A protein surface that mixes oily side chains with polar and charged ones poses a chemical problem: a binder has to cover the greasy patches while paying for any water it strips from their neighbors. The site on this target, a GyrI-like domain-containing protein from Gemmatimonas sp., offered just such a mixture.

Target sequence: MTDPRFEPCSAMLLAGIRCHHDLQAAPQQVPAQWEAFHATPLRQTQAVTYGVTCSFDAATQRLEYMCAVEVSSFDEVPEGTGRLRVPDMLCAVFPHVGPPHDIPATWGRAMHWLASNGRWEDAHMPNFERYDERMQCEIWLPVRESRVQG

The starting design was a 74-residue minibinder with three helices, the third supplying most of the interface.

Starting sequence: MSDSIETFERFLSSFFSPDDELYRKVLKAYEEVTKEYLEKKSSGNWSDEDDFYYAAASVALFLALAKALRRRKQ

Here is the predicted structure of the unmutated complex.
Amino acid sequence: MTDPRFEPCSAMLLAGIRCHHDLQAAPQQVPAQWEAFHATPLRQTQAVTYGVTCSFDAATQRLEYMCAVEVSSFDEVPEGTGRLRVPDMLCAVFPHVGPPHDIPATWGRAMHWLASNGRWEDAHMPNFERYDERMQCEIWLPVRESRVQG
Amino acid sequence: MSDSIETFERFLSSFFSPDDELYRKVLKAYEEVTKEYLEKKSSGNWSDEDDFYYAAASVALFLALAKALRRRKQ
Repeated sequence: MTDPRFEPCSAMLLAGIRCHHDLQAAPQQVPAQWEAFHATPLRQTQAVTYGVTCSFDAATQRLEYMCAVEVSSFDEVPEGTGRLRVPDMLCAVFPHVGPPHDIPATWGRAMHWLASNGRWEDAHMPNFERYDERMQCEIWLPVRESRVQG
Repeated sequence: MSDSIETFERFLSSFFSPDDELYRKVLKAYEEVTKEYLEKKSSGNWSDEDDFYYAAASVALFLALAKALRRRKQ
């Protein structure tokens, strides 16, 4: 298994559509969320888009997900626009190779690496997919070095 | 497509029993999304945006599993 690329992710201001979904409805609601976001004027201000996993509550099975672009300030985003401040993070980056429907397998590779690498642990910060201007996807997983060998 | 499902299933079986309710829900939903994708693609009314939207649906499902695993590990 090949180690991922490690990238510092400077703090970002993200703006877009930020919603909660029941897990059972997420397969219909998340695509609809992206469709709605792609129709906004805000989407068209940037080539790069982000799909941000804000939280998941296993007890209630609710996913908070955000479709977003980076903005330089929240002052000029429309009222009611979803907003998120992402802090400075170090990320393990997993580029996706192949058709989009295979992205779940790339997530599987990322989770296998996180479980088995021995040096890096989940930083418990927002993780995201980053889609470039060609719709190529990378998975950005916030990590921190494991603290202690007792 | 089916290779992706098998690969991810094989990985996840090391973390979830086949009887885990979250795993079963996610896998069933992923199979349904995949069926819809294949039907739309075969009908000739498929676009590059449709492919992205199917990717978004499937990723949302696997994000739930990923977050559940990460929480359990902590």

Every structure and outcome here was computed, and none was measured at the bench. In each round, a script mutated the best design so far, called the parent.

## Round 1: F15Y

The F15Y variant was predicted to bind about as well as the parent. In the binder's first helix, Phe15 had rested against target Ala115, whereas tyrosine hydrogen-bonded to target His112. The trade appeared even, and the parent stayed.

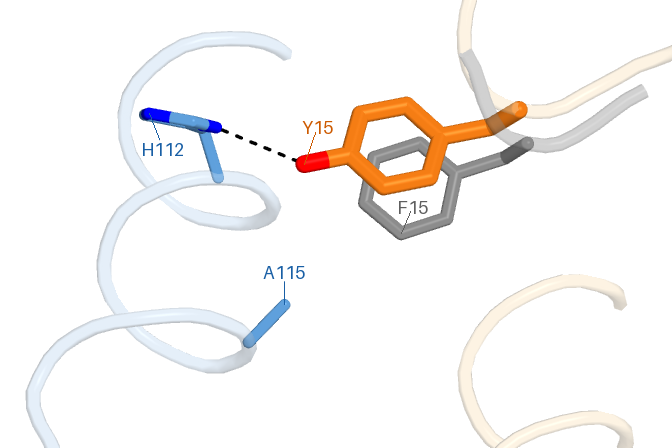
F15Y, with the old side chain in gray, the new one in orange, and target His112 and Ala115 in blue. Here and below, any dashes link polar atoms that lie close in one sampled model; the text follows the consensus of the predictions, so the two can differ.

## Round 2: L22Y, K25L and V59F

For L22Y, K25L and V59F together, the computed result was a large loss of binding. Binder Leu22 had touched target Phe56, Lys25 had hydrogen-bonded to target Gln61, and Val59 had met target Ile103 and Glu129. Crowding by the new rings was possible, but the rejected variant had no reliable pose to inspect.

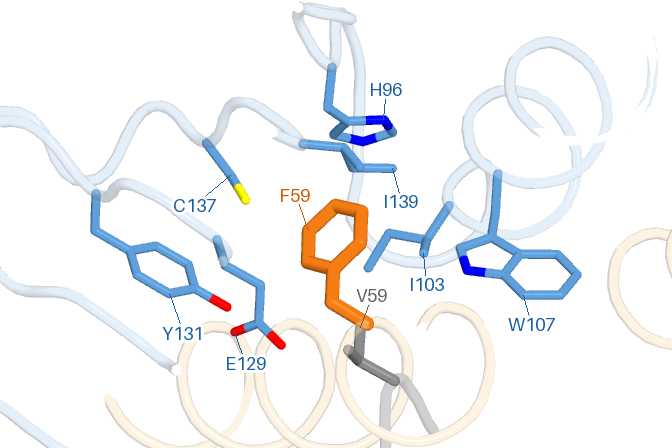
V59F among target Ile103, Trp107, Glu129 and Tyr131.

## Round 3: F8M, Y37F and L63I

Predicted affinity with F8M, Y37F and L63I stayed about the same, and none was kept. Binder Met8 still reached target Pro104, while position 37 gave up only a glancing contact. Binder Ile63 retained target Thr53 and Trp107 but lost Tyr65, suggesting some tolerance for different hydrophobic shapes.

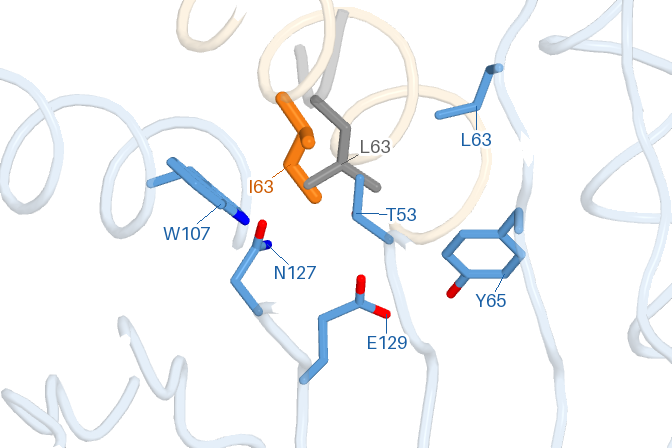
The binder's L63I beside target Thr53, Tyr65 and Trp107.

## Round 4: A60V

With A60V, modelled engagement with the target was roughly preserved. Valine extended this third-helix position's reach from target Val30 to target Leu63 and Tyr65 as well. Packing lost elsewhere may have cancelled the benefit, and alanine remained.

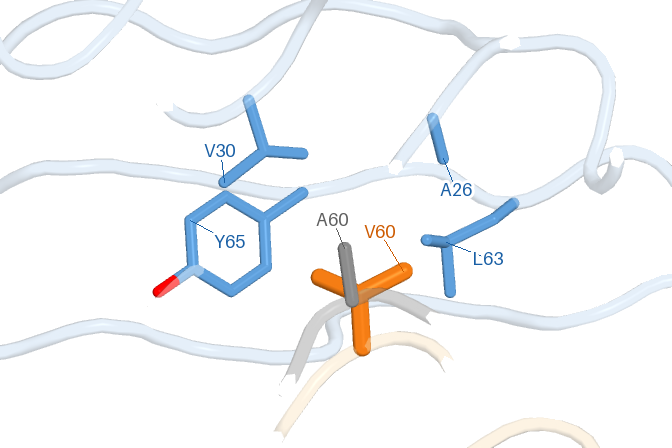
A60V with target Val30, Leu63 and Tyr65.

## Round 5: L61E and A64I

Once L61E and A64I were made, the binder was expected to grip far more loosely. Binder Leu61 and Ala64 had lain against target Pro27 and Phe56, respectively. Charge or bulk might have disrupted this nonpolar stretch, though no trustworthy complex emerged to show which. Both were dropped.

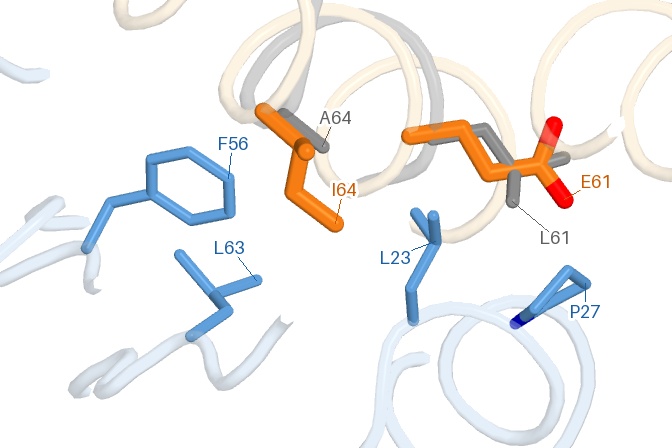
L61E and A64I near target Leu23, Pro27 and Phe56.

## Round 6: K67R

For K67R, computed affinity stayed about level with the parent's. Binder Lys67 had leaned on target Thr53 and Phe56. Arginine kept the positive charge and the Phe56 contact, and exchanged Thr53 for a hydrogen bond to target Asn127. Lysine was retained.

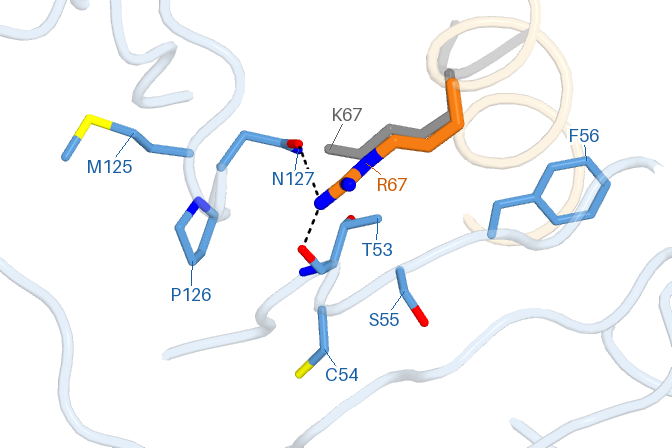
K67R alongside target Thr53, Phe56 and Asn127.

## Round 7: R70K

R70K was predicted to leave the binder about as able to bind, and was not adopted. Binder Arg70 had contacted target Met111, formed a salt bridge with Asp122 and hydrogen-bonded to Asn127. Lysine merely grazed target His124, so those attractive-looking interactions may have contributed little overall.

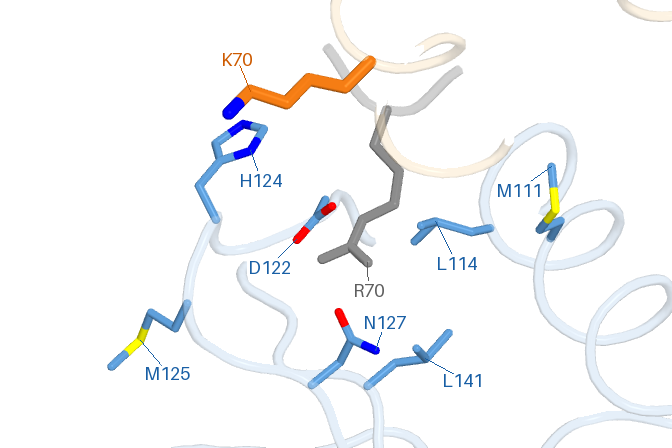
R70K with target Met111, Asp122, His124 and Asn127.

## Round 8: D51N, L61Q and A66Y

Modelled binding for D51N, L61Q and A66Y showed a loss against the parent, which stayed. Binder positions 51 and 61 still met target Pro100 and Pro27. Position 66 kept target Met111, adding Leu114 and a hydrogen bond to Asp122. These contacts did not explain the decline.

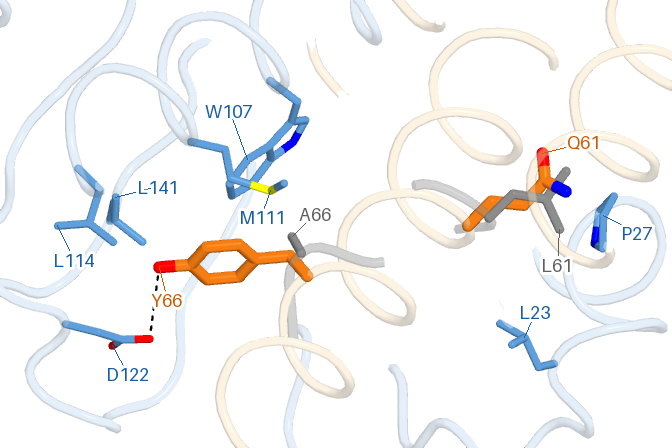
A66Y and L61Q with target Pro27, Met111, Leu114 and Asp122.

## Round 9: F11Y, A68K and R70M

With F11Y, A68K and R70M, predicted affinity went up, and all three entered the parent. Binder Tyr11 kept target Gly108 and His112 while swapping Met111 for Arg109, and Lys68 found no consistent partner. Binder Met70 gave up arginine's polar bonds and settled against target Met111, Leu114 and Asp122. That partly oily patch plausibly suited methionine, but no mutation could be credited alone.

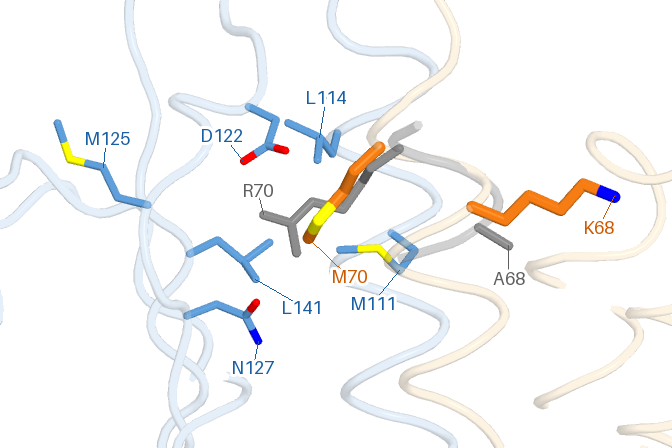
R70M and A68K with target Met111, Leu114 and Asp122.

## Round 10: T7F

When the binder took on T7F, its predicted engagement was essentially unchanged. Threonine and phenylalanine both touched target Ala105 from the first helix. The ring found no additional partner, and threonine stayed.

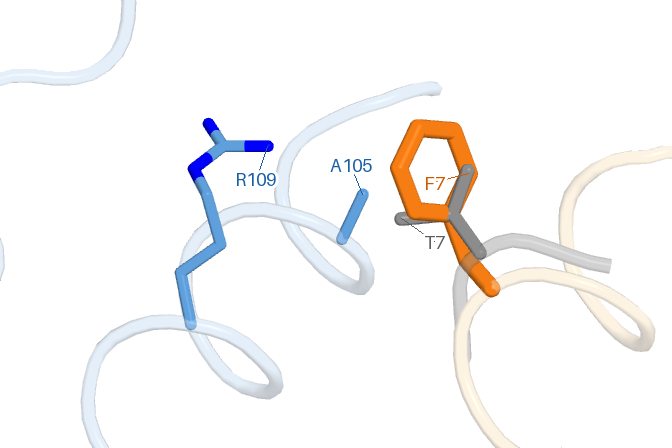
T7F near target Ala105 and Arg109.

## Round 11: Y53N

After Y53N, the binder was expected to hold the target more tightly, and it became the parent. Binder Tyr53 had lain against target Pro31 and Glu35, while asparagine kept only Pro31. Elsewhere, binder Lys73 gained a hydrogen bond to the backbone of target Ala115, although binder Glu49 approached the similarly charged target Glu35. The smaller residue perhaps let the helix seat better.

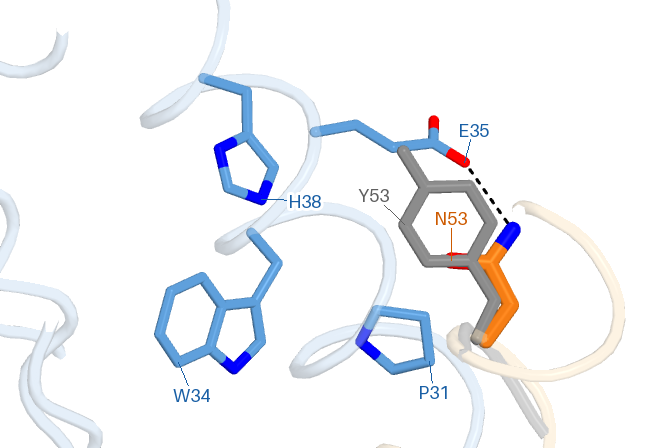
Y53N beside target Pro31, Trp34 and Glu35.

## Round 12: F15M and V59N

For F15M with V59N, computed affinity rose, and both were carried forward. Binder Met15 kept target His112 and shifted from Ala115 to Met111. Binder Val59 had made nonpolar contact with target Ile103, Pro104 and Trp107; asparagine instead hydrogen-bonded to Trp107 and Tyr131 and touched Glu129. Both aromatic residues carry polar groups that an amide can satisfy, a possible source of the pair's gain.

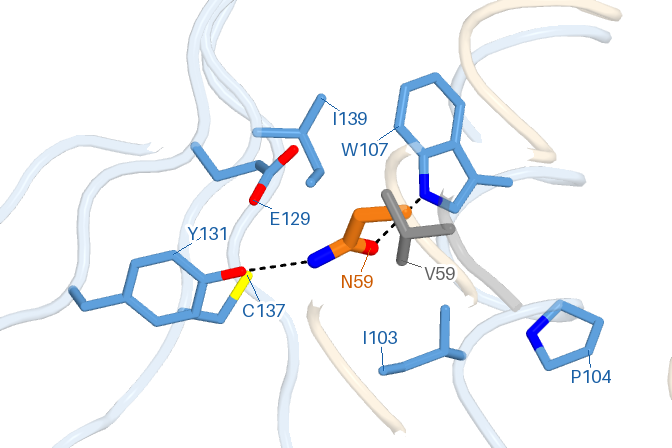
V59N among target Ile103, Trp107, Glu129 and Tyr131.

## Round 13: E36S, Y54A and A64Q

E36S, Y54A and A64Q were predicted to leave the binder much less able to bind, and were discarded. Binder Glu36 had only brushed target Gln28, but Tyr54 had covered target Pro100 and His101, and Ala64 had fitted against target Leu23 and Phe56. Lost ring packing or crowding at position 64 could have been responsible, but the variant could not be placed with confidence.

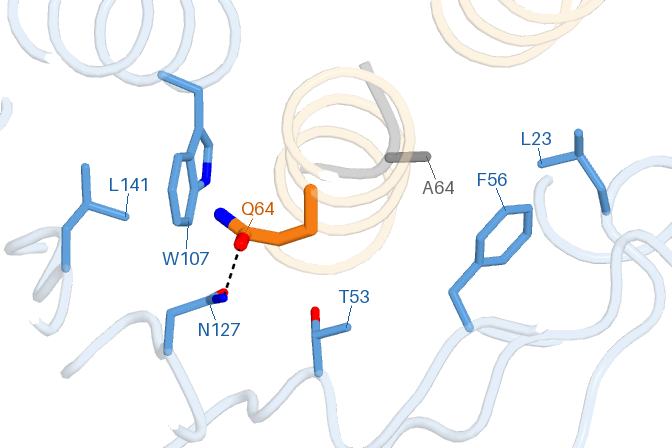
A64Q with target Leu23, Thr53 and Phe56.

## Round 14: N59I

For N59I, the computed result was weaker binding than the parent's. Isoleucine nestled against target Ile103 and Trp107 but could not make asparagine's hydrogen bonds to Trp107 and Tyr131. This single mutation supported the idea that the spot favored a polar partner, and Asn59 stayed in the binder.

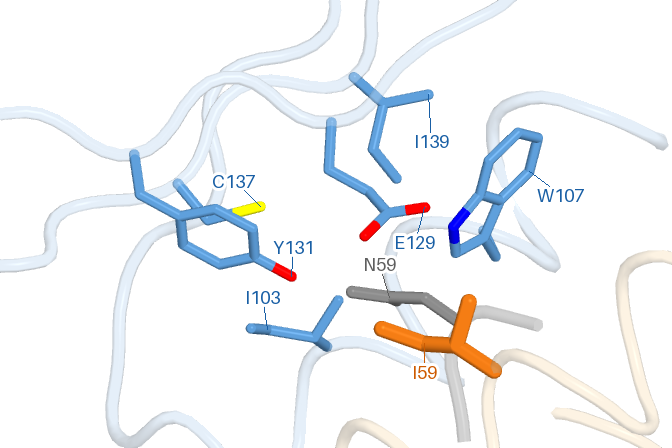
N59I surrounded by target Ile103, Trp107 and Tyr131.

## Round 15: S4Y and Y11R

With S4Y and Y11R, predicted affinity went down, and neither was kept. Binder position 4 went from faint contacts to a hydrogen bond with target His101. Position 11 lost its packing on target Ala105 and brought a positive charge near target Arg109. Repulsion was a plausible cause, though the arginine was never tested alone.

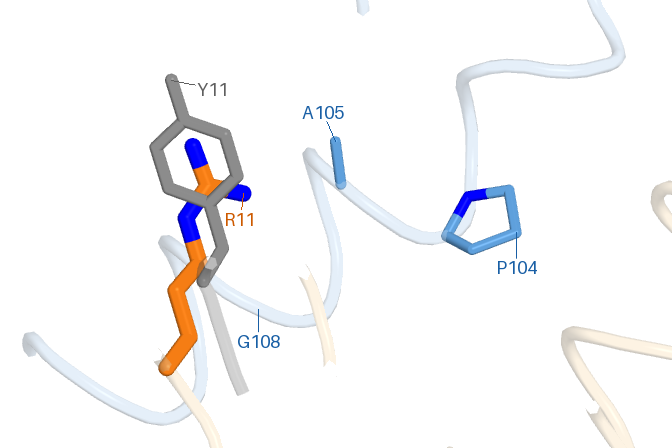
Y11R near target Pro104, Ala105 and Gly108.

## Round 16: A57L and K67H

Adding A57L and K67H impaired modelled engagement, so the parent stood. Despite its size, binder Leu57 kept only target Pro27 and lost Pro31. Binder His67 still touched target Phe56 but lacked the salt bridge to Asp122 and hydrogen bond to Asn127 that lysine made in this parent. Histidine, shorter and mostly neutral, may have been a poor substitute, though either mutation could have hurt.

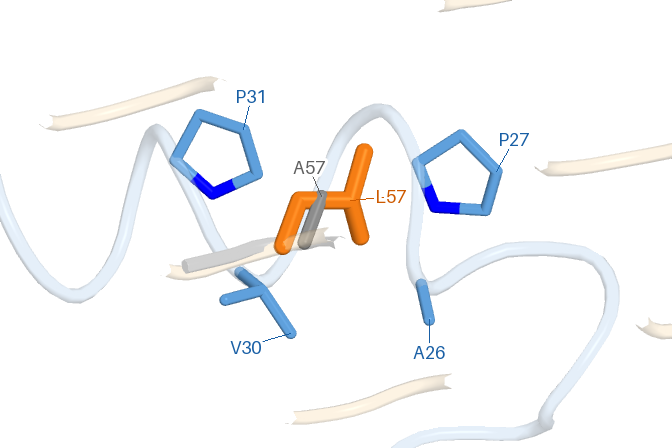
A57L beside target Pro27, Val30 and Pro31.

## Round 17: L63S

Once L63S was made, the predicted grip tightened, and the variant became the parent. Binder Leu63 had pressed against target Thr53, Trp107 and Asn127. Serine kept the Trp107 contact and hydrogen-bonded to the other two. Its hydroxyl apparently served these polar neighbors in a way that neither leucine nor the earlier isoleucine could.

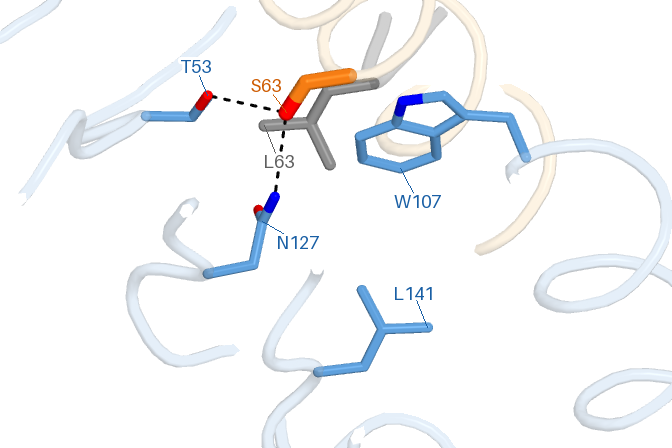
L63S with target Thr53, Trp107 and Asn127.

## Round 18: E49Y and F62V

For E49Y with F62V, computed affinity fell, and both were set aside. Binder Tyr49 removed the like-charge pairing with target Glu35 and reached His38 and Met135. Shrinking binder Phe62, however, gave up target Pro104 and left only Trp107. Losing that ring may have outweighed any benefit at position 49.

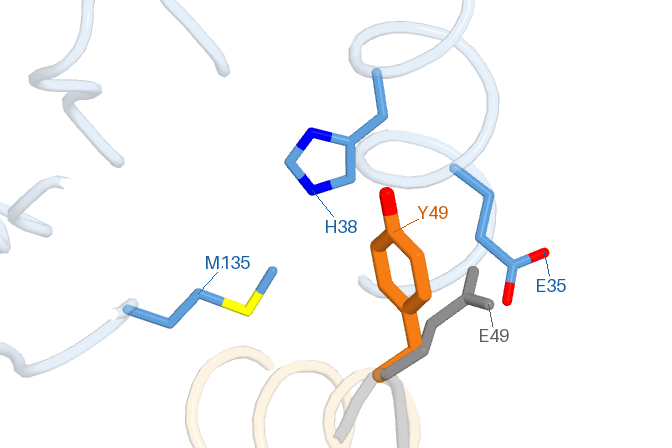
E49Y near target Glu35, His38 and Met135.

## What the predictions favored

The best design came from round 17 and was predicted to bind far better than the start. It carried F11Y, F15M, Y53N, V59N, L63S, A68K and R70M, and its interface was modelled with confidence.

Final sequence: MSDSIETFERYLSSMFSPDDELYRKVLKAYEEVTKEYLEKKSSGNWSDEDDFNYAAASNALFSALAKKLMRRKQ

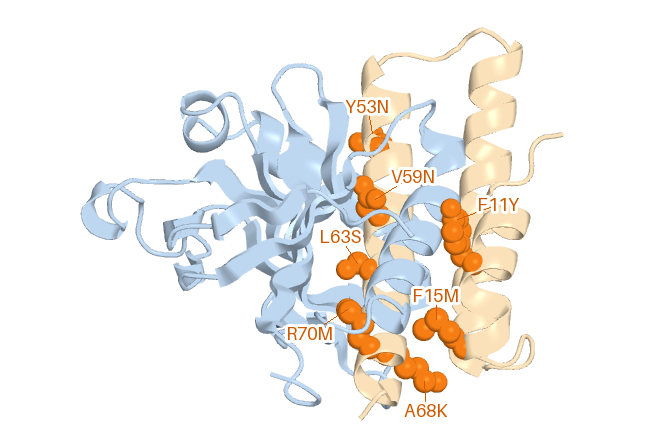
The final complex, with the target in pale blue, the binder in pale orange and the mutated side chains as orange spheres.

The predictions favored a third helix with compact polar residues at its center: binder Asn59 for target Trp107 and Tyr131, and binder Ser63 for target Thr53 and Asn127. Asparagine was also preferred to tyrosine at position 53. Around these, the binder's aromatic Phe52, Tyr54 and Phe62 covered target Trp34, Pro100 and Pro104, respectively, while binder Lys67 combined packing with hydrogen bonds. The first helix added Phe8 and Tyr11 against target Gly108. The binder's Tyr11, Met15, Lys68 and Met70 arrived in groups, so their individual value remained uncertain.

The changes to avoid were a hydrophobic replacement for binder Asn59 and, more tentatively because they came in combinations, bulk at positions 57 and 64, polarity at 61, loss of the rings at 54 and 62, and positive charge beside target Arg109. Overall, the predictions favored keeping the nonpolar packing intact while giving the target's polar groups hydrogen-bonding partners.